Biochemist: The target is a rhodanese-like domain-containing protein.

Target sequence: MTDAVNHDAELDASGLNCPLPLLKAKMELNRLASGAVLKVIATDAGSQRDFRTFARLAGHVLLHEEADNGVYRYWLRKA

Starting nanobody sequence: EVQLVESGGGLVKPGGSLRLSCAASGFTVDDRIMAWFRQAPGKEREFVSAIILYRHTQYADSVKGRFTISRDNAKNSLYLQMNSLRAEDTAVYYCAAREISDDLEIRAEDMDYWGQGTLVTVSS

Here is the predicted structure of the unmutated complex.
Amino acid sequence: MTDAVNHDAELDASGLNCPLPLLKAKMELNRLASGAVLKVIATDAGSQRDFRTFARLAGHVLLHEEADNGVYRYWLRKA
Amino acid sequence: EVQLVESGGGLVKPGGSLRLSCAASGFTVDDRIMAWFRQAPGKEREFVSAIILYRHTQYADSVKGRFTISRDNAKNSLYLQMNSLRAEDTAVYYCAAREISDDLEIRAEDMDYWGQGTLVTVSS
Repeated sequence: MTDAVNHDAELDASGLNCPLPLLKAKMELNRLASGAVLKVIATDAGSQRDFRTFARLAGHVLLHEEADNGVYRYWLRKA
Repeated sequence: EVQLVESGGGLVKPGGSLRLSCAASGFTVDDRIMAWFRQAPGKEREFVSAIILYRHTQYADSVKGRFTISRDNAKNSLYLQMNSLRAEDTAVYYCAAREISDDLEIRAEDMDYWGQGTLVTVSS
């Protein structure tokens, strides 16, 4: 199955503990243009709270998220 | 131009509380790793606390449970709530900022910007 949402960039943060997935995602988003979509893959369950908080406070749009057998995927559109 | 301006220092008795503020300009506080350092007379500048992203904070062992770092994105400001103050907390407190990186160790030599400092004196 292919991704549910098209994305312009991808960050594989699997195996990393919080706050590293969010930290790396913020670094990647800083390099992207407004409107670009970053897909992030993480395996730390705490990332769900981190990415939801990040989208809300930074004003990015969390277009979609998935959780499947310990793998979490987030699609963030940069504001 | 980047500026960090601390305020809120003063004289306080042991067991008292102070809240330090750091007003940032030239950047948004959530775009940097923000930290507090302090320097007592005759000593090296030492780490006090840092905030990495929204909820990920670090504290020096000597201040854990007594100090709380926070920020207010609307006011573009960083805060340090200091409770149960002791004489050994007497120091000039500095606000500092550095670029986001995946190095989670917060060292004074890696900070890009510093404020002028605010003096905290804990004395009876």

Structural biologist: Every structure and outcome we discuss is a computed prediction, not an experimental measurement.

Biochemist: Numbering sequentially along each chain, the first step is S101M in the binder's CDR3, where serine grazes target L23 and M27. What happens?

Structural biologist: The calculation disfavors it. No reliable bound arrangement emerges, so there are no contacts to explain why; methionine may be too long for this spot.

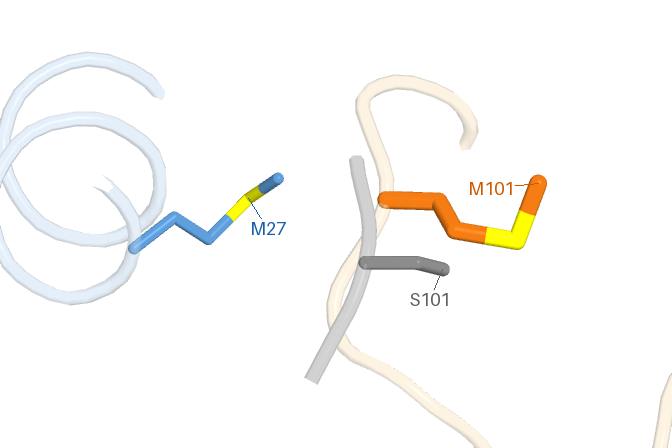
S101M beside target M27, with the old side chain gray, the new one orange and target residues blue. Only one of the repeated predictions is pictured each time, with dashes for its possible hydrogen bonds; the text counts only contacts that most of the models share.

Biochemist: What about D30W with H56M? In CDR1, D30 brushes target K26; in CDR2, H56 rests against target P19 and hydrogen-bonds to D50.

Structural biologist: The pair scores below the parent and cannot be placed with confidence. Methionine would give up the hydrogen bond and tryptophan adds bulk, but their effects cannot be separated.

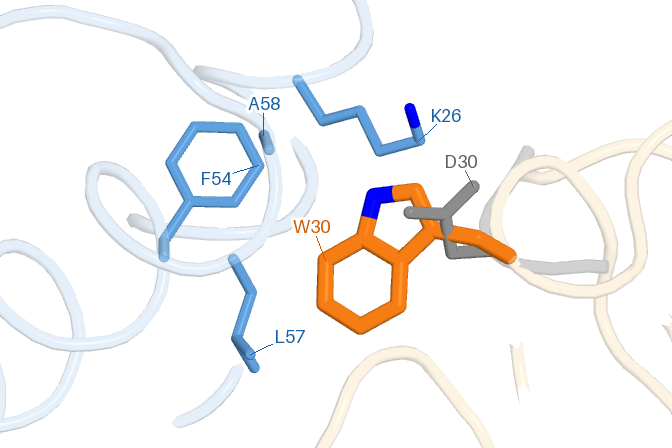
D30W with target K26, F54, L57 and A58.

Biochemist: Next, D31L with L104T. Binder D31 forms a salt bridge with target K26, while L104, in CDR3, lies against target P19 and L20.

Structural biologist: This is a poorer predicted binder, with no dependable model of the complex. Losing the charge or shrinking the hydrophobic side chain could each be responsible.

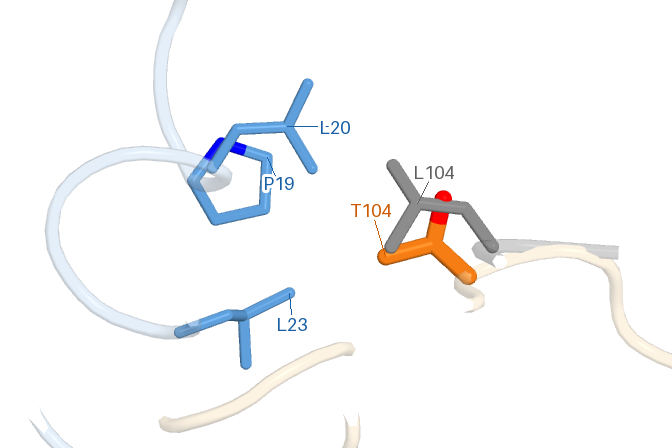
L104T with target P19, L20 and L23.

Biochemist: How does H56Y fare, replacing the histidine that meets target P19 and D50?

Structural biologist: It scores about level, so the parent stays. Tyrosine contacts target C18, P19 and D50 and still hydrogen-bonds to D50. One polar ring apparently stands in for another.

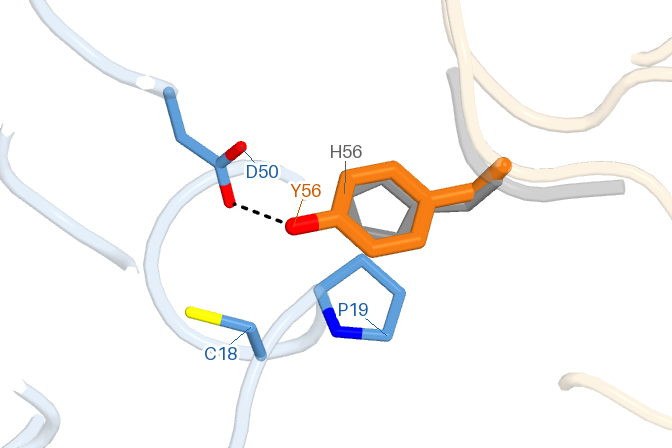
H56Y with target C18, P19 and D50.

Biochemist: And D31Y alone, at the salt bridge to target K26?

Structural biologist: It is predicted to weaken binding, and the nanobody's placement becomes uncertain. Both variants lacking D31 fall behind, which suggests that a negative charge opposite that lysine matters.

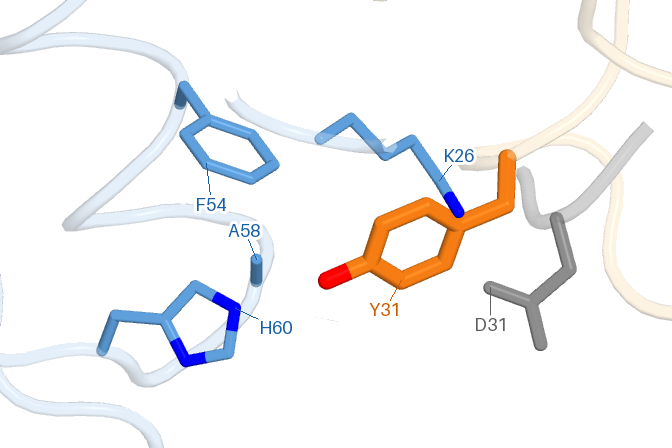
D31Y with target K26, F54, A58 and H60.

Biochemist: In CDR3, D102 lies against target K24 and forms a salt bridge with it. What does D102L do?

Structural biologist: The calculation is indifferent, and aspartate stays. Leucine loses the bridge but still touches K24, while binder D30 gains a salt bridge to target K26, perhaps offsetting the loss.

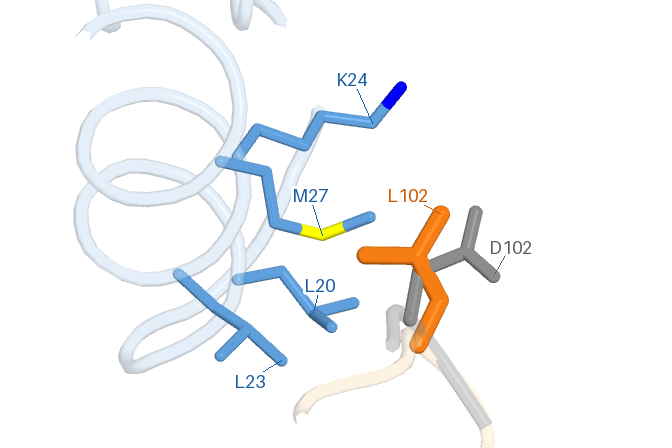
D102L with target L20, L23, K24 and M27.

Biochemist: Now Y54I in CDR2, where tyrosine covers L22, T53, F54 and L57 on the target's helices.

Structural biologist: It roughly ties with the parent and is not kept. Isoleucine trades target L57 for D50 and retains the rest, so this largely hydrophobic patch seems not to require an aromatic ring.

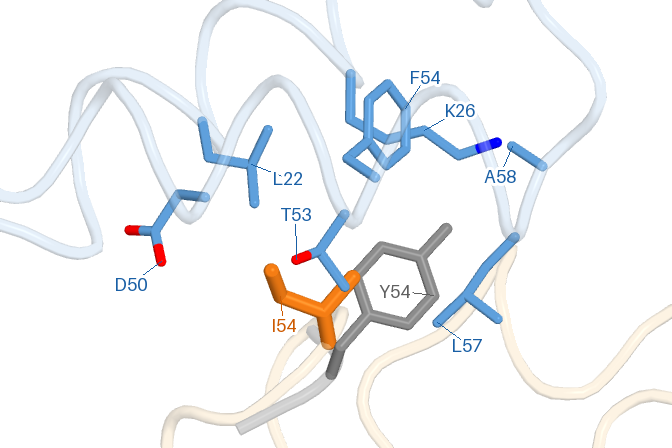
Y54I with target L22, D50, T53, F54 and L57.

Biochemist: What if Y54T comes with H56V, changing both the residue on that patch and the hydrogen-bond partner of target D50?

Structural biologist: That combination is disfavored, and no convincing pose is found. Two smaller side chains may leave too little packing, though neither can be blamed individually.

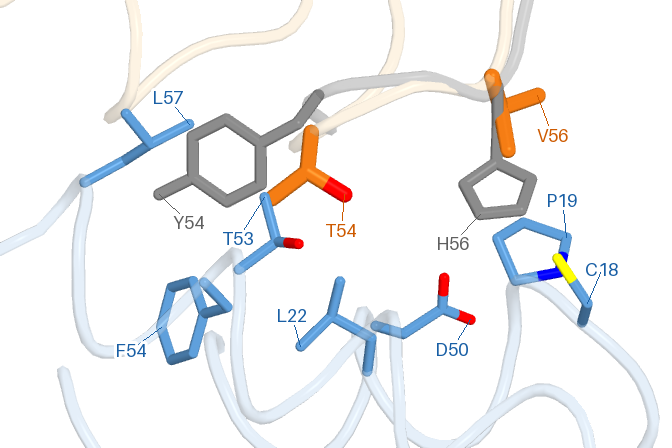
Y54T and H56V with target P19, L22, D50, T53 and F54.

Biochemist: Then D30T with Y54F, at the light contact with target K26 and on the same helical patch?

Structural biologist: Predicted binding is about unchanged, and the parent stands. Threonine still only skims K26, and phenylalanine keeps target L22, T53, F54 and L57. The tyrosine hydroxyl looks dispensable.

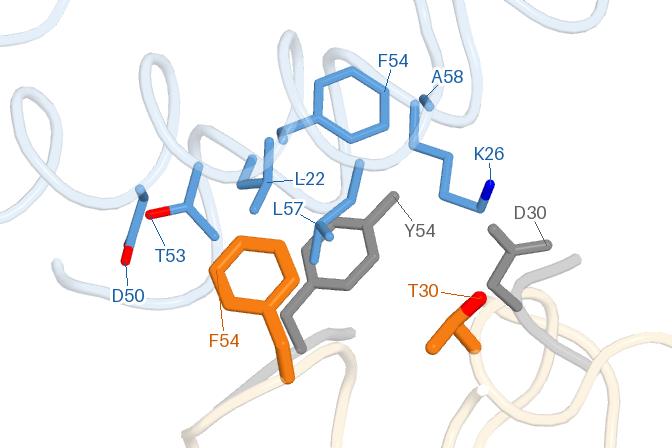
Y54F and D30T with target L22, K26, T53, F54 and L57.

Biochemist: How about L53I with H56V? Binder L53 sits against target L22 and L23, and H56 meets target P19 and D50.

Structural biologist: They come out even with the parent and are not adopted. Isoleucine adds target K26; valine keeps P19 but loses the hydrogen bond. Binder Y54 also loses contact with target F54, as does binder R55 with target R49. Gains and losses may cancel.

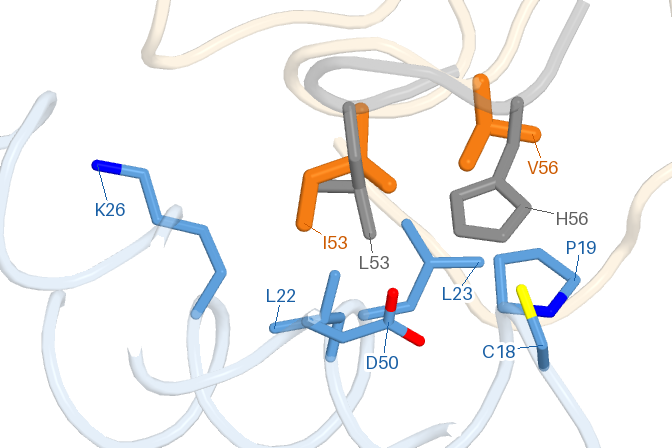
L53I and H56V with target P19, L22, L23, K26 and D50.

Biochemist: Next is Y54L, again replacing the tyrosine on target L22, T53, F54 and L57.

Structural biologist: The calculation favors it, making it the new parent. Leucine contacts target L22, D50, T53 and F54, and binder H56 now also packs against D50. Isoleucine reaches the same residues without a gain, so leucine's shape probably fits better or lets the histidine settle closer.

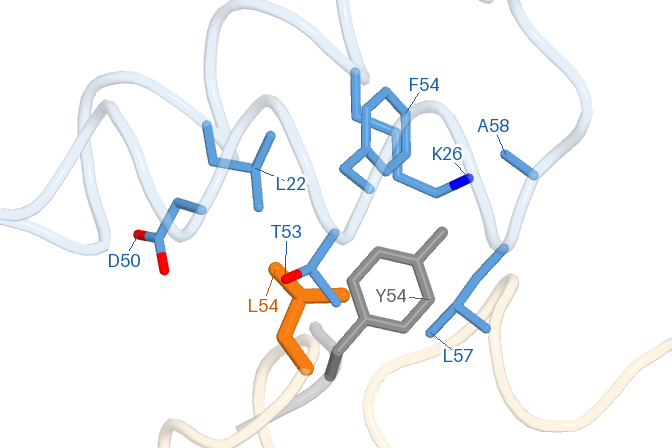
Y54L with target L22, D50, T53, F54 and L57.

Biochemist: On that parent, what does D30S do to the glancing contact with target K26?

Structural biologist: It scores much the same and is left behind. Serine touches K26 just as lightly, consistent with a peripheral position whose charge adds little.

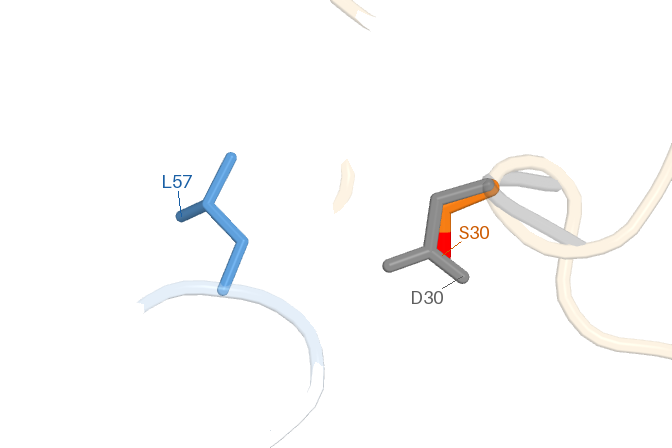
D30S with target L57.

Biochemist: And D30Y with I52L? D30 brushes target K26, and I52, in CDR2, presses on target L23.

Structural biologist: Together they are predicted to strengthen binding, and both carry forward. Yet Y30 has no consistent target contact, and L52 only grazes target P19 and L23. The contacts do not explain the gain, and neither mutation can take sole credit.

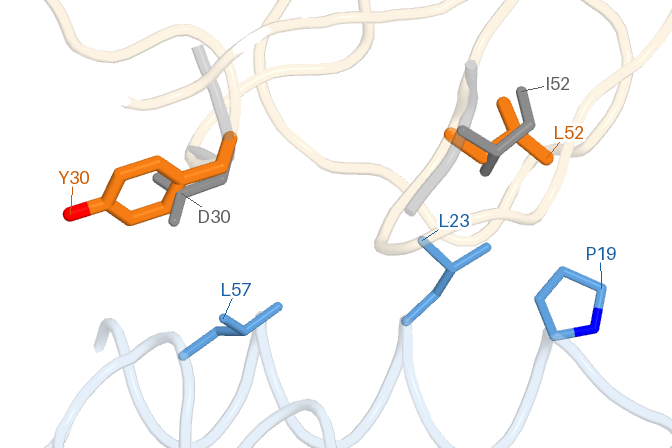
I52L and D30Y with target P19, L23 and L57.

Biochemist: What follows from L52V, given leucine's faint contact with target P19 and L23?

Structural biologist: It scores below the parent. Valine packs against P19, and binder Y30, R55 and I100 gain contacts with target L57, D50 and M27, respectively, R55 through a salt bridge. However, binder H56 loses its packing and hydrogen bond with D50, and D102 its packing with target K24. Position 52 may help seat other interface residues.

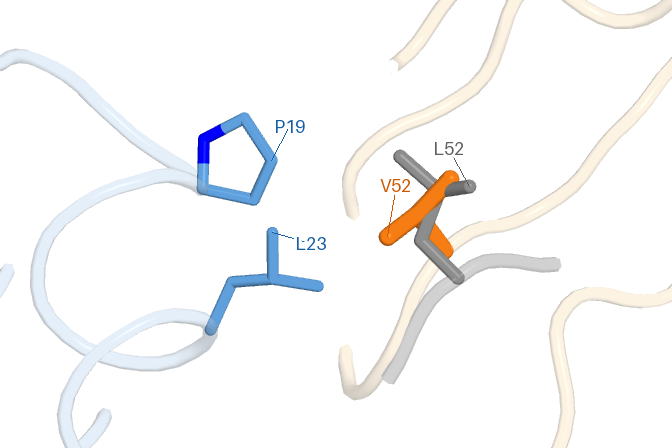
L52V with target P19 and L23.

Biochemist: In the current parent, L104 rests on target L20. What about L104M?

Structural biologist: Methionine makes a poorer predicted binder, despite reaching both target P19 and L20. Its flexible chain may fit less snugly than branched leucine.

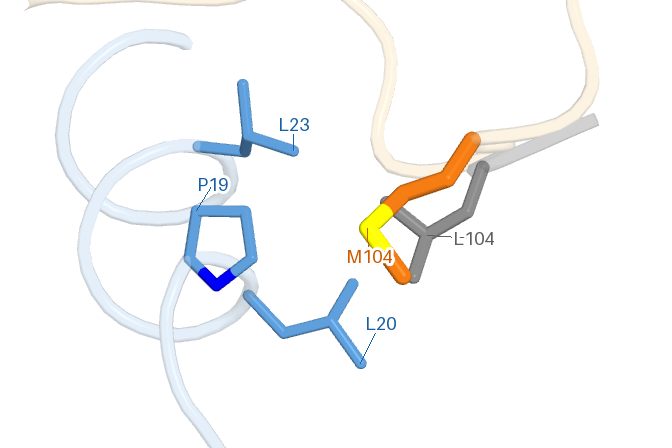
L104M with target P19, L20 and L23.

Biochemist: And L104E, at the same contact with target L20?

Structural biologist: That is strongly disfavored. Glutamate also reaches target P19 and L20, but these nonpolar residues probably cannot repay the cost of stripping water from its charge.

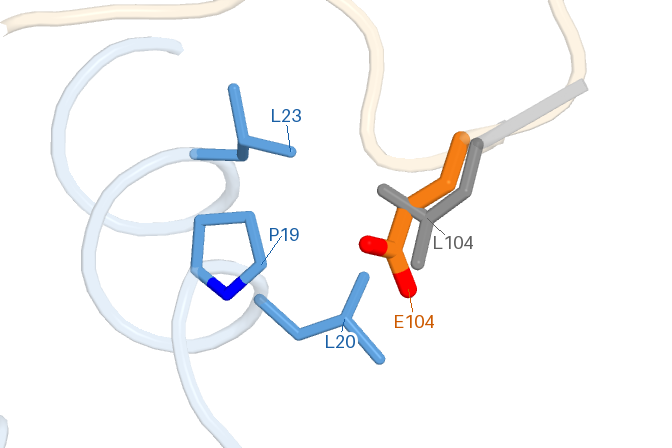
L104E with target P19, L20 and L23.

Biochemist: How does L104G compare, putting glycine opposite target L20?

Structural biologist: It falls far below the parent, with no trustworthy bound structure. Glycine has no side chain to pack, which supports reading leucine as a hydrophobic anchor.

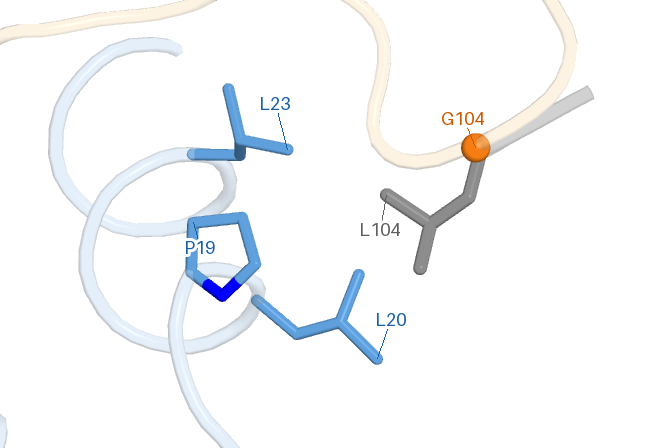
L104G with target P19, L20 and L23.

Biochemist: Now L53I alone. In this parent, binder L53 touches target L22, L23 and K26.

Structural biologist: It is a better predicted binder and becomes the parent. Isoleucine touches the same residues, so its branching nearer the backbone may improve the fit. The earlier tie includes H56V and a different parent, either of which could mask a benefit.

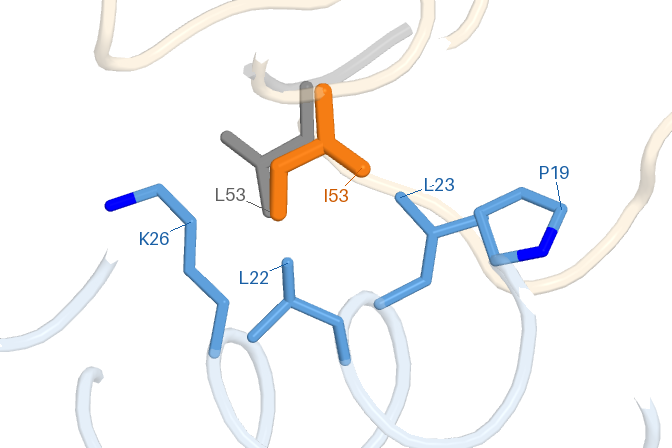
L53I with target P19, L22, L23 and K26.

Biochemist: What about D102F? The aspartate now lies against target K24 and M27, with its salt bridge to K24.

Structural biologist: It is predicted to weaken binding greatly. Phenylalanine keeps both packing contacts but loses the bridge. Since leucine is tolerated here in the starting design, charge alone may not explain this; the ring's bulk could matter, as could the absence of binder D30 to supply another bridge.

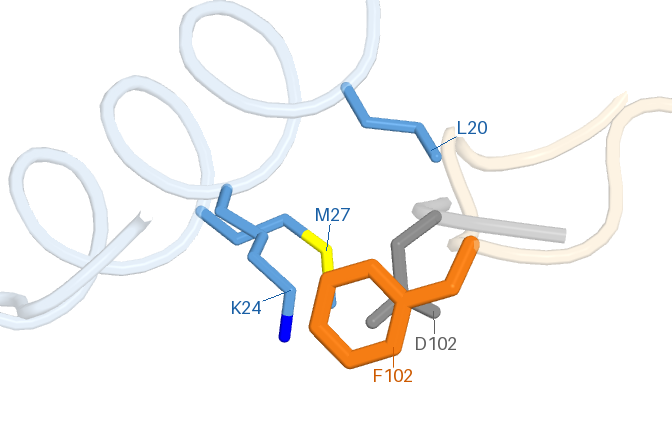
D102F with target L20, K24 and M27.

Biochemist: Which design is best overall?

Structural biologist: The one carrying D30Y, I52L, L53I and Y54L. It scores far above the start, and its interface is predicted with moderate confidence.

Final sequence: EVQLVESGGGLVKPGGSLRLSCAASGFTVYDRIMAWFRQAPGKEREFVSAILILRHTQYADSVKGRFTISRDNAKNSLYLQMNSLRAEDTAVYYCAAREISDDLEIRAEDMDYWGQGTLVTVSS

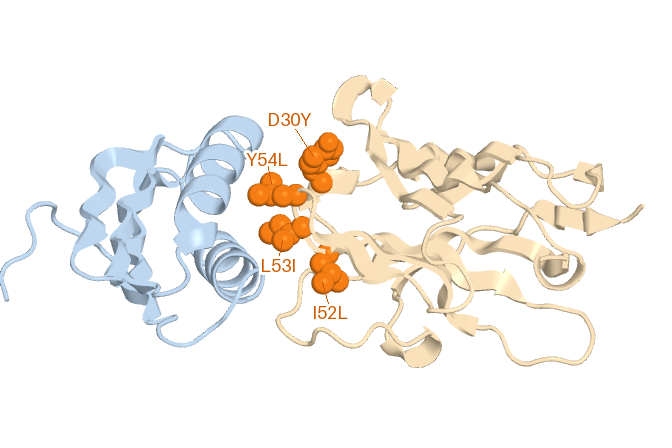
The whole final complex, with the target pale blue, the binder pale orange and side chains that differ from the start as orange spheres.

Biochemist: So what does this target want from a binder?

Structural biologist: The predictions favor branched hydrophobic side chains of particular shapes: binder I53 on target L22, L23 and K26; binder L54 on target L22, D50, T53 and F54; and binder L104 on target L20. Binder I100 also contacts target L23 and K26, though it is never varied.

Around these, they favor polar partners: binder D31 for target K26, binder D102 for target K24, and a hydrogen-bonding ring, histidine or tyrosine, at binder position 56 for target D50. Leucine is preferred to valine at binder position 52, while position 30 accepts several side chains.

They argue against methionine at binder position 101, replacing D31, phenylalanine at 102, and replacing L104, especially with glutamate or glycine. Touching more target residues does not by itself improve predicted binding.